# Designing a nanobody against an S1 RNA-binding domain

A histidine in a loop, with two strand tyrosines nearby, marks this site on the S1 RNA-binding domain-containing protein from Vulcanisaeta. Around them lie leucines, a tryptophan and side chains of both charges. The binder is a nanobody, numbered sequentially along its chain rather than by an antibody scheme.

Target sequence: MMSKREEKVDDIKKNVLTVRVARKELPDIGELVIGTVYRILEHGAYVLLDEYGGLEAYAPINEVVQSWFHDIKDYLRPGQKTVFRVIRVDARRKLVDVSFRKVREEEKKKKS

Starting nanobody: EVQLVESGGGLVQAGGSLRLSCVASGITLSDNLLAWYRQPPGNERDWVATIRGKVPVYADSVKGRFTVSRDNAKNTLYLQMNSLEPEDTATYYCWDSTNDIWGQGTLVTVSS

The two are predicted to dock like this:
Amino acid sequence: MMSKREEKVDDIKKNVLTVRVARKELPDIGELVIGTVYRILEHGAYVLLDEYGGLEAYAPINEVVQSWFHDIKDYLRPGQKTVFRVIRVDARRKLVDVSFRKVREEEKKKKS
Amino acid sequence: EVQLVESGGGLVQAGGSLRLSCVASGITLSDNLLAWYRQPPGNERDWVATIRGKVPVYADSVKGRFTVSRDNAKNTLYLQMNSLEPEDTATYYCWDSTNDIWGQGTLVTVSS
Repeated sequence: MMSKREEKVDDIKKNVLTVRVARKELPDIGELVIGTVYRILEHGAYVLLDEYGGLEAYAPINEVVQSWFHDIKDYLRPGQKTVFRVIRVDARRKLVDVSFRKVREEEKKKKS
Repeated sequence: EVQLVESGGGLVQAGGSLRLSCVASGITLSDNLLAWYRQPPGNERDWVATIRGKVPVYADSVKGRFTVSRDNAKNTLYLQMNSLEPEDTATYYCWDSTNDIWGQGTLVTVSS
């Protein structure tokens, strides 16, 4: 006959495995990620994070160009694959924002 | 039926204010990217403002004069337009990025 301690341990292990499986994986703030540019808009770019199953992220225009009078299309184009830095993660809303300009050339080479 | 409906447009004198509303029905407004665009008479549609989660971004031409916000209980996106100028005359549209739908537009006319 199983003791109450053995039943309790089995329940804990089951809950831990369930939590791990159900948890959505999101990148950390400051992490360098490989992204594929999906869509270019006046105000930013949508990027699919290759390492996160194509998780959609957003690069605001101020994180692509140094100033607003620069054209985002001079820096990014649809289909382009490059390195971004994660600058915001909203786990509740599953929103991830990334920066193109906050990646140094050395970091880009190492991540590639 | 899924739709976005803008309202609150009208005729206003330069220096005046208007508050535009965009009410969603058949869907919940996205926590992703929501946007306001405008189309001046005889011109192309221009971006005005975005809100992504709680973070707004504005086109330089409206920064400091316009405020985008949302009321989730009313499933509504707002654009508060202050210090209106004749060049703000346009049909204003809202856009929900997740559902890729546009409203029908509301006309704003600013007289000098």

Every structure and binding effect described here is computed, and none is measured. Each candidate is made from, and compared with, the best design so far, called the parent. Edits are always to the binder.

## 1. Leu33Thr and Arg52Gly

What happens when CDR1 takes Leu33Thr and CDR2 takes Arg52Gly? Predicted binding is greatly reduced, and no reliable complex emerges.

In the parent, Leu33 rests against target His43, Tyr46 and Tyr58. Binder Arg52 lies against target Tyr58 and Leu95, hydrogen-bonds to the target's Val96 backbone and forms a salt bridge with its Asp97. Threonine offers less nonpolar surface and glycine has no side chain, so either edit could be responsible.

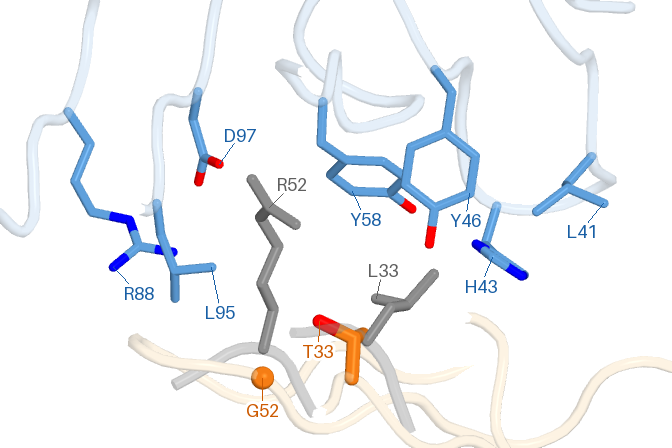
Arg52Gly and Leu33Thr overlaid on the parent's pose near target His43, Tyr58 and Asp97, with old side chains gray, new ones orange and target residues blue. Throughout, dashed lines are the polar contacts of just the one model drawn; the text counts only contacts that most of the models share.

## 2. Asn32Asp and Arg52Lys

How does Asn32Asp in CDR1 fare with Arg52Lys? The candidate is predicted to bind far more weakly, with no dependable pose.

Asn32 hydrogen-bonds to target Glu56, and aspartate would bring a like charge to that partner. Lysine keeps the charge at binder position 52 but lacks arginine's flat, branched tip, which can bond in several directions. The two effects cannot be separated here.

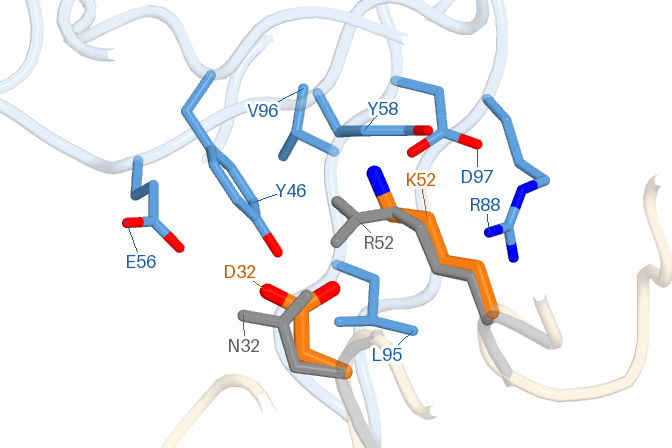
Arg52Lys and Asn32Asp overlaid on the parent's pose near target Glu56, Val96 and Asp97.

## 3. Leu33Ile

What does Leu33Ile do on its own? Predicted affinity falls steeply, and the binder's placement becomes uncertain.

Isoleucine matches leucine in size and nonpolar character but branches closer to the backbone. The fit against target His43, Tyr46 and Tyr58 therefore seems to depend on shape.

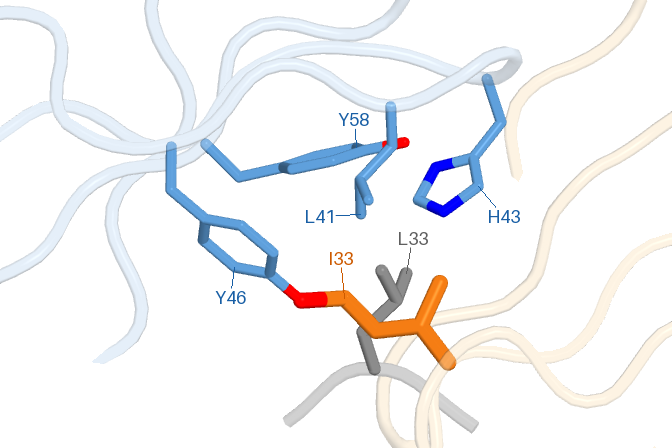
Leu33Ile beside target His43, Tyr46 and Tyr58.

## 4. Asp31Thr and Arg52Val

What follows from Asp31Thr in CDR1 together with Arg52Val? The pair scores far below the parent and yields no convincing complex.

Binder Asp31 forms a salt bridge with target Arg93, as binder Arg52 does with target Asp97. Both replacements are neutral, and valine is also much shorter than arginine. Losing either charge pair could contribute.

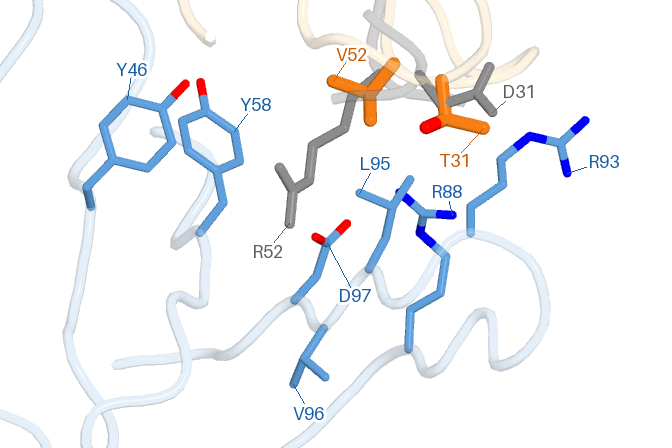
Arg52Val and Asp31Thr overlaid on the parent's pose near target Arg93, Leu95 and Asp97.

## 5. Leu33Trp

How does the design respond to Leu33Trp? Predicted binding is sharply reduced, again without a trustworthy pose.

Tryptophan's double ring may be too bulky for the space leucine occupies against target His43, Tyr46 and Tyr58. Together with the isoleucine result, this suggests a closely fitted position.

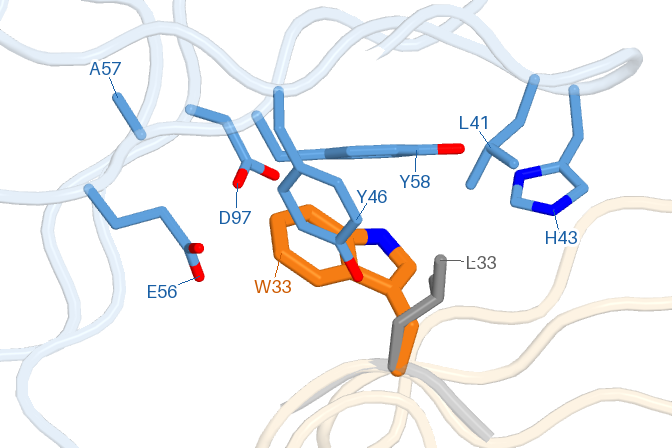
Leu33Trp overlaid on the parent's pose near target His43, Tyr46 and Tyr58.

## 6. Pro56Leu and Thr98Glu

What comes of Pro56Leu in CDR2 and Thr98Glu in CDR3? Predicted affinity drops a long way, and no pose is well supported.

Neither original residue touches the target consistently, so lost contacts do not explain this. Proline may shape CDR2, or the new glutamate may be repelled by target Glu56.

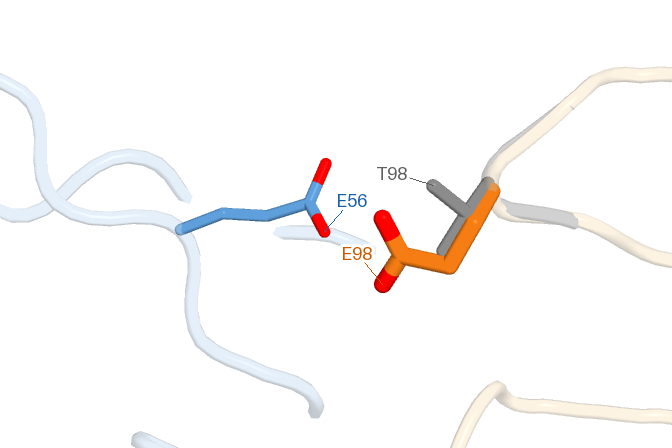
Thr98Glu overlaid on the parent's pose near target Glu56.

## 7. Thr50Pro

What is the effect of Thr50Pro in CDR2? Predicted binding is improved, and this candidate becomes the parent.

Threonine and proline both sit against target His43, so the contacts offer no clear reason. Proline restricts the backbone and might steady the stretch leading to binder Arg52.

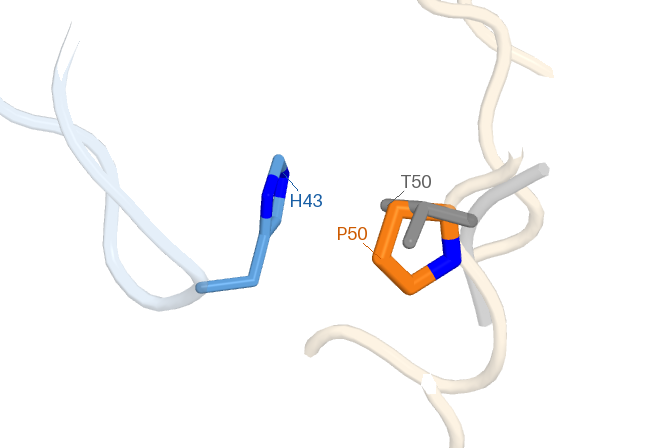
Thr50Pro beside target His43.

## 8. Asp31Leu

Where does Asp31Leu leave the design? It is predicted to bind more weakly, so the parent stays.

Aspartate both touches target Arg93 and pairs with its charge. Leucine gives this up and only grazes target Leu95, apparently a poor exchange for a salt bridge.

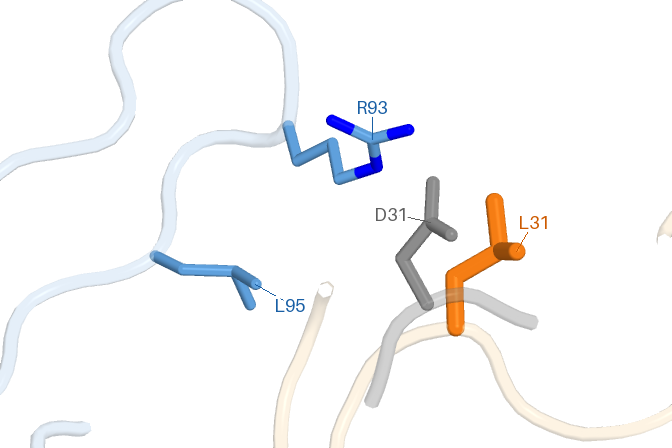
Asp31Leu beside target Arg93 and Leu95.

## 9. Arg52Gln

What does Arg52Gln change? Predicted affinity falls heavily, and the complex cannot be modelled with confidence.

Glutamine can hydrogen-bond, but it is shorter and cannot form a salt bridge with target Asp97. This single edit shows that binder Arg52 matters in its own right. With the lysine candidate, it hints that charge and arginine's geometry both count.

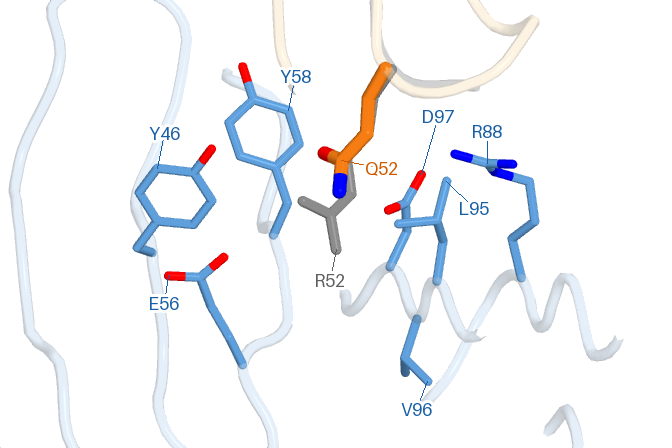
Arg52Gln overlaid on the parent's pose near target Tyr58, Val96 and Asp97.

## 10. Asn32Asp and Gly53Glu

How does Asn32Asp combine with Gly53Glu in CDR2? The candidate scores below the parent and is set aside.

Asp32 keeps a hydrogen bond to target Tyr46 and settles against it, but trades the bond to target Glu56 for a like-charge approach. Where glycine made only glancing contact, Glu53 presses on target Arg93 and Leu95 and forms a salt bridge with the arginine, though it also nears the target's acidic Asp90.

Meanwhile, binder Asp31 stops resting on target Arg93, and binder Trp95 leaves target Leu41. These losses and the repulsions may outweigh the new bridge.

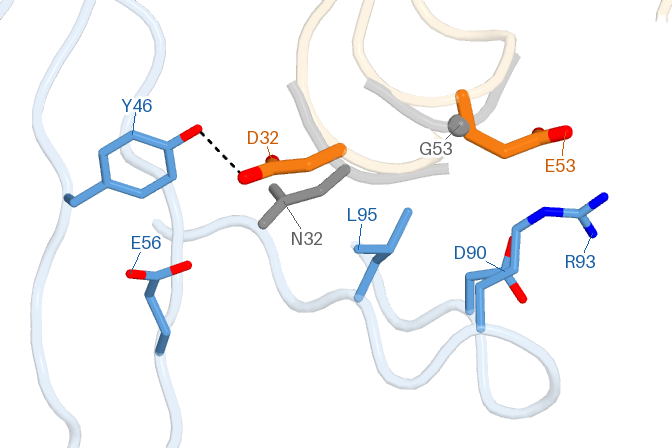
Asn32Asp and Gly53Glu among target Tyr46, Glu56, Asp90 and Arg93.

## 11. Val55Trp and Thr98Lys

What do Val55Trp in CDR2 and Thr98Lys in CDR3 do together? The candidate is predicted to bind far more tightly, and both edits pass into the new parent.

Valine reaches only target Arg88, whereas tryptophan spreads across target Arg88, Val89, Asp90, Leu95 and Asp97. A broad ring can cover both nonpolar residues and the carbon stems of charged ones. Lys98, like the threonine before it, has no lasting contact. The contacts point toward tryptophan, although the edits are not tested separately.

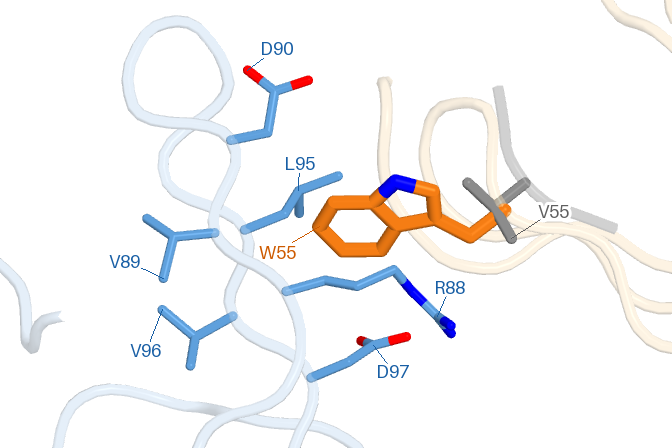
Val55Trp beside target Arg88, Val89, Asp90, Leu95 and Asp97.

## 12. Trp55Tyr

How does Trp55Tyr compare? Predicted binding is reduced, and tryptophan is retained.

Tyrosine touches only target Arg88, giving up the rest of the patch. Being aromatic appears insufficient here, and the wider double ring probably provides the coverage.

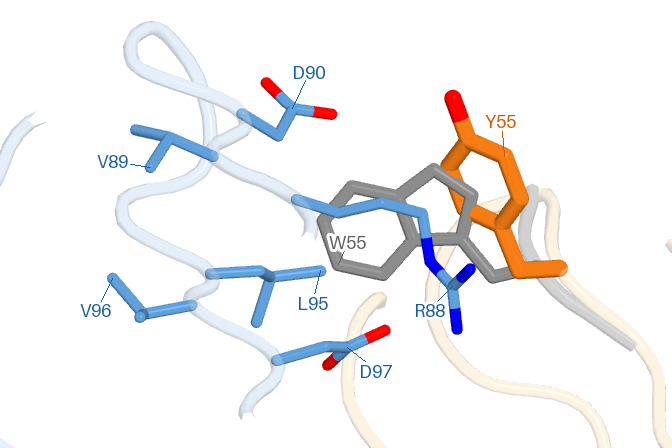
Trp55Tyr beside target Arg88, Val89, Asp90, Leu95 and Asp97.

## 13. Asp31Thr

What happens with Asp31Thr alone? Predicted affinity falls, leaving the parent in place.

Threonine merely brushes target Arg93 and Leu95, and the salt bridge disappears. Binder Asn32 also loses its hydrogen bond to target Tyr46. Since polar threonine and nonpolar leucine both fall short, aspartate's charge is the likely asset.

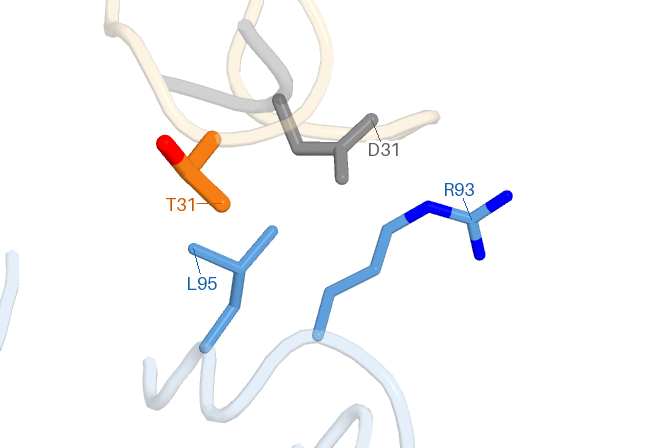
Asp31Thr beside target Arg93 and Leu95.

## 14. Asn32Asp and Trp95Arg

What results from Asn32Asp with Trp95Arg in CDR3? The pair scores above the parent and is carried forward.

Asp32 again keeps the hydrogen bond to target Tyr46 and lies against it, near the like-charged target Glu56. Binder position 95 trades contact with target Leu41 for a salt bridge with target Glu42, despite the nearby positive charge of target Arg39.

The framework's contacts shift too. Binder Tyr37 hydrogen-bonds to target Glu42 and leans on target His43, binder Trp47 bonds to that glutamate's backbone, and binder Asp46 is no longer close to its charge. Binder Ser97 loses a hydrogen bond to target Tyr46. Better pairing around target Glu42 may explain the gain, but neither edit is isolated.

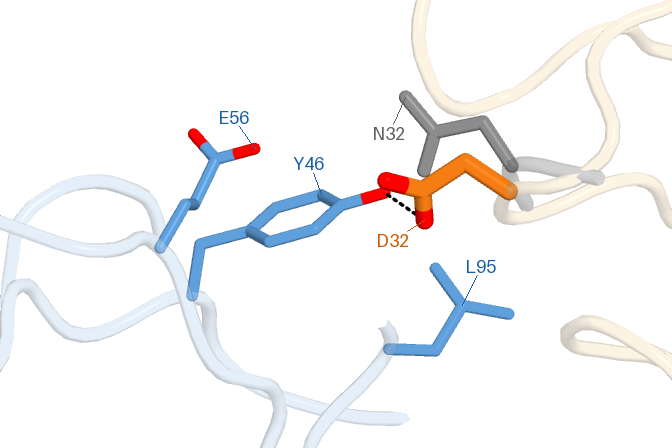
Asn32Asp beside target Tyr46 and Glu56.

## 15. Trp55Val and Lys98Asp

What do Trp55Val and Lys98Asp bring? Predicted binding is severely reduced, with no credible pose.

Valine cannot match tryptophan's coverage of the patch around target Arg88. In this parent, binder Lys98 also forms a salt bridge with target Glu56 and a backbone hydrogen bond with target Arg39. Aspartate would turn that bridge into repulsion, so both edits plausibly cost something.

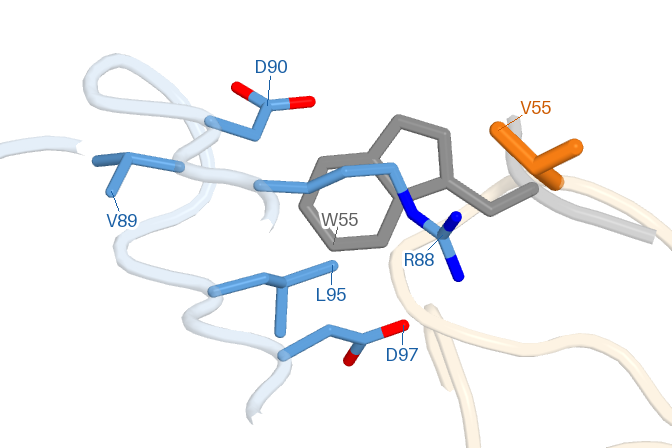
Trp55Val overlaid on the parent's pose near target Arg88, Val89, Asp90, Leu95 and Asp97.

## 16. Arg52Tyr and Val57Ala

How do Arg52Tyr and Val57Ala, both in CDR2, perform? They score far below the parent, and the binding geometry is left unresolved.

Tyrosine cannot replace the charge pairing with target Asp97. Binder Val57 only skims target Pro60, Ile61, Asn62 and Trp68, which makes the loss of arginine the likelier cause.

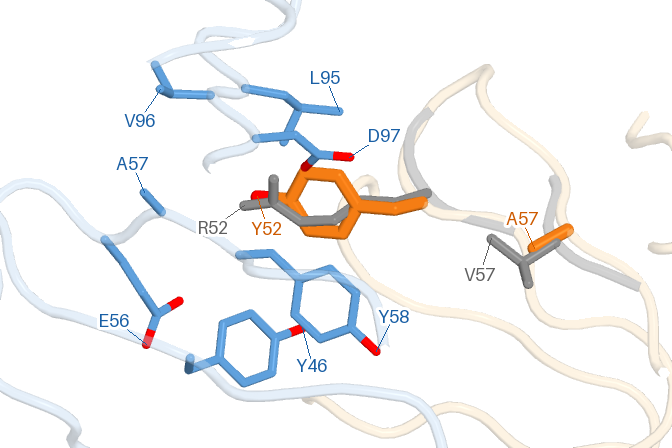
Arg52Tyr and Val57Ala overlaid on the parent's pose near target Tyr58, Leu95 and Asp97.

## 17. Tyr58Asn and Arg95Glu

What about Tyr58Asn in CDR2 with Arg95Glu? The candidate is predicted to bind more weakly and is not kept.

Binder position 58 loses a faint contact with target Trp68. Glu95 gives up the salt bridge with target Glu42 and only just reaches target His43. Binder Tyr37 loses its hydrogen bond to that glutamate, and binder Asp46 is close to it again. This fits a preference for positive charge here, though Tyr58Asn may contribute.

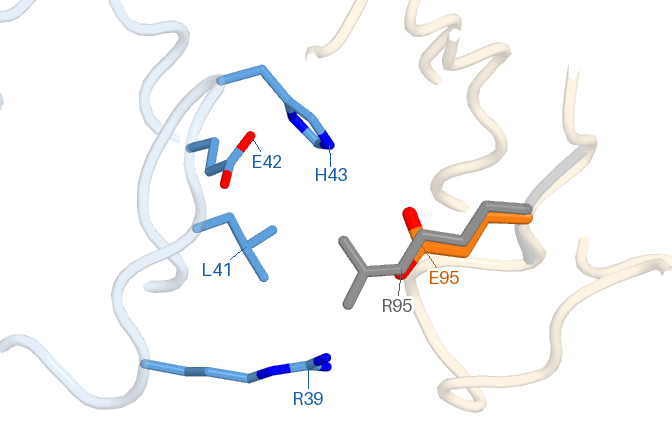
Arg95Glu among target Arg39, Leu41, Glu42 and His43.

## What this target wants

Candidate 14 is the best overall, carrying Asn32Asp, Thr50Pro, Val55Trp, Trp95Arg and Thr98Lys. It scores far above the starting nanobody, and its interface is predicted with confidence.

Final nanobody: EVQLVESGGGLVQAGGSLRLSCVASGITLSDDLLAWYRQPPGNERDWVAPIRGKWPVYADSVKGRFTVSRDNAKNTLYLQMNSLEPEDTATYYCRDSKNDIWGQGTLVTVSS

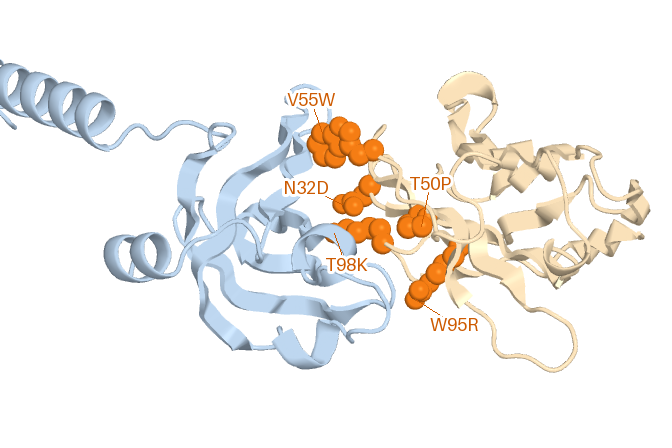
The final complex, with the target pale blue, the binder pale orange and side chains that differ from the start shown as orange spheres.

The predictions favor a close fit around target His43, Tyr46 and Tyr58, provided by leucine at binder position 33, with Pro50 and framework Tyr37 and Trp47 also meeting the histidine. They favor arginine at binder position 52, reaching target Asp97 and the Val96 backbone, and tryptophan at 55, covering the patch around target Arg88 and Leu95.

They also favor complementary charges: binder Asp31 for target Arg93 and, on evidence from paired edits only, binder Arg95 for target Glu42 and binder Lys98 for target Glu56. Binder Asp32 is accommodated against target Tyr46, but its own value is unsettled.

The predictions argue against reshaping binder Leu33, replacing Arg52, shrinking Trp55 or neutralizing Asp31. More tentatively, they discourage acidic side chains at binder positions 53, 95 and 98, each of which lies near an acidic residue of the target.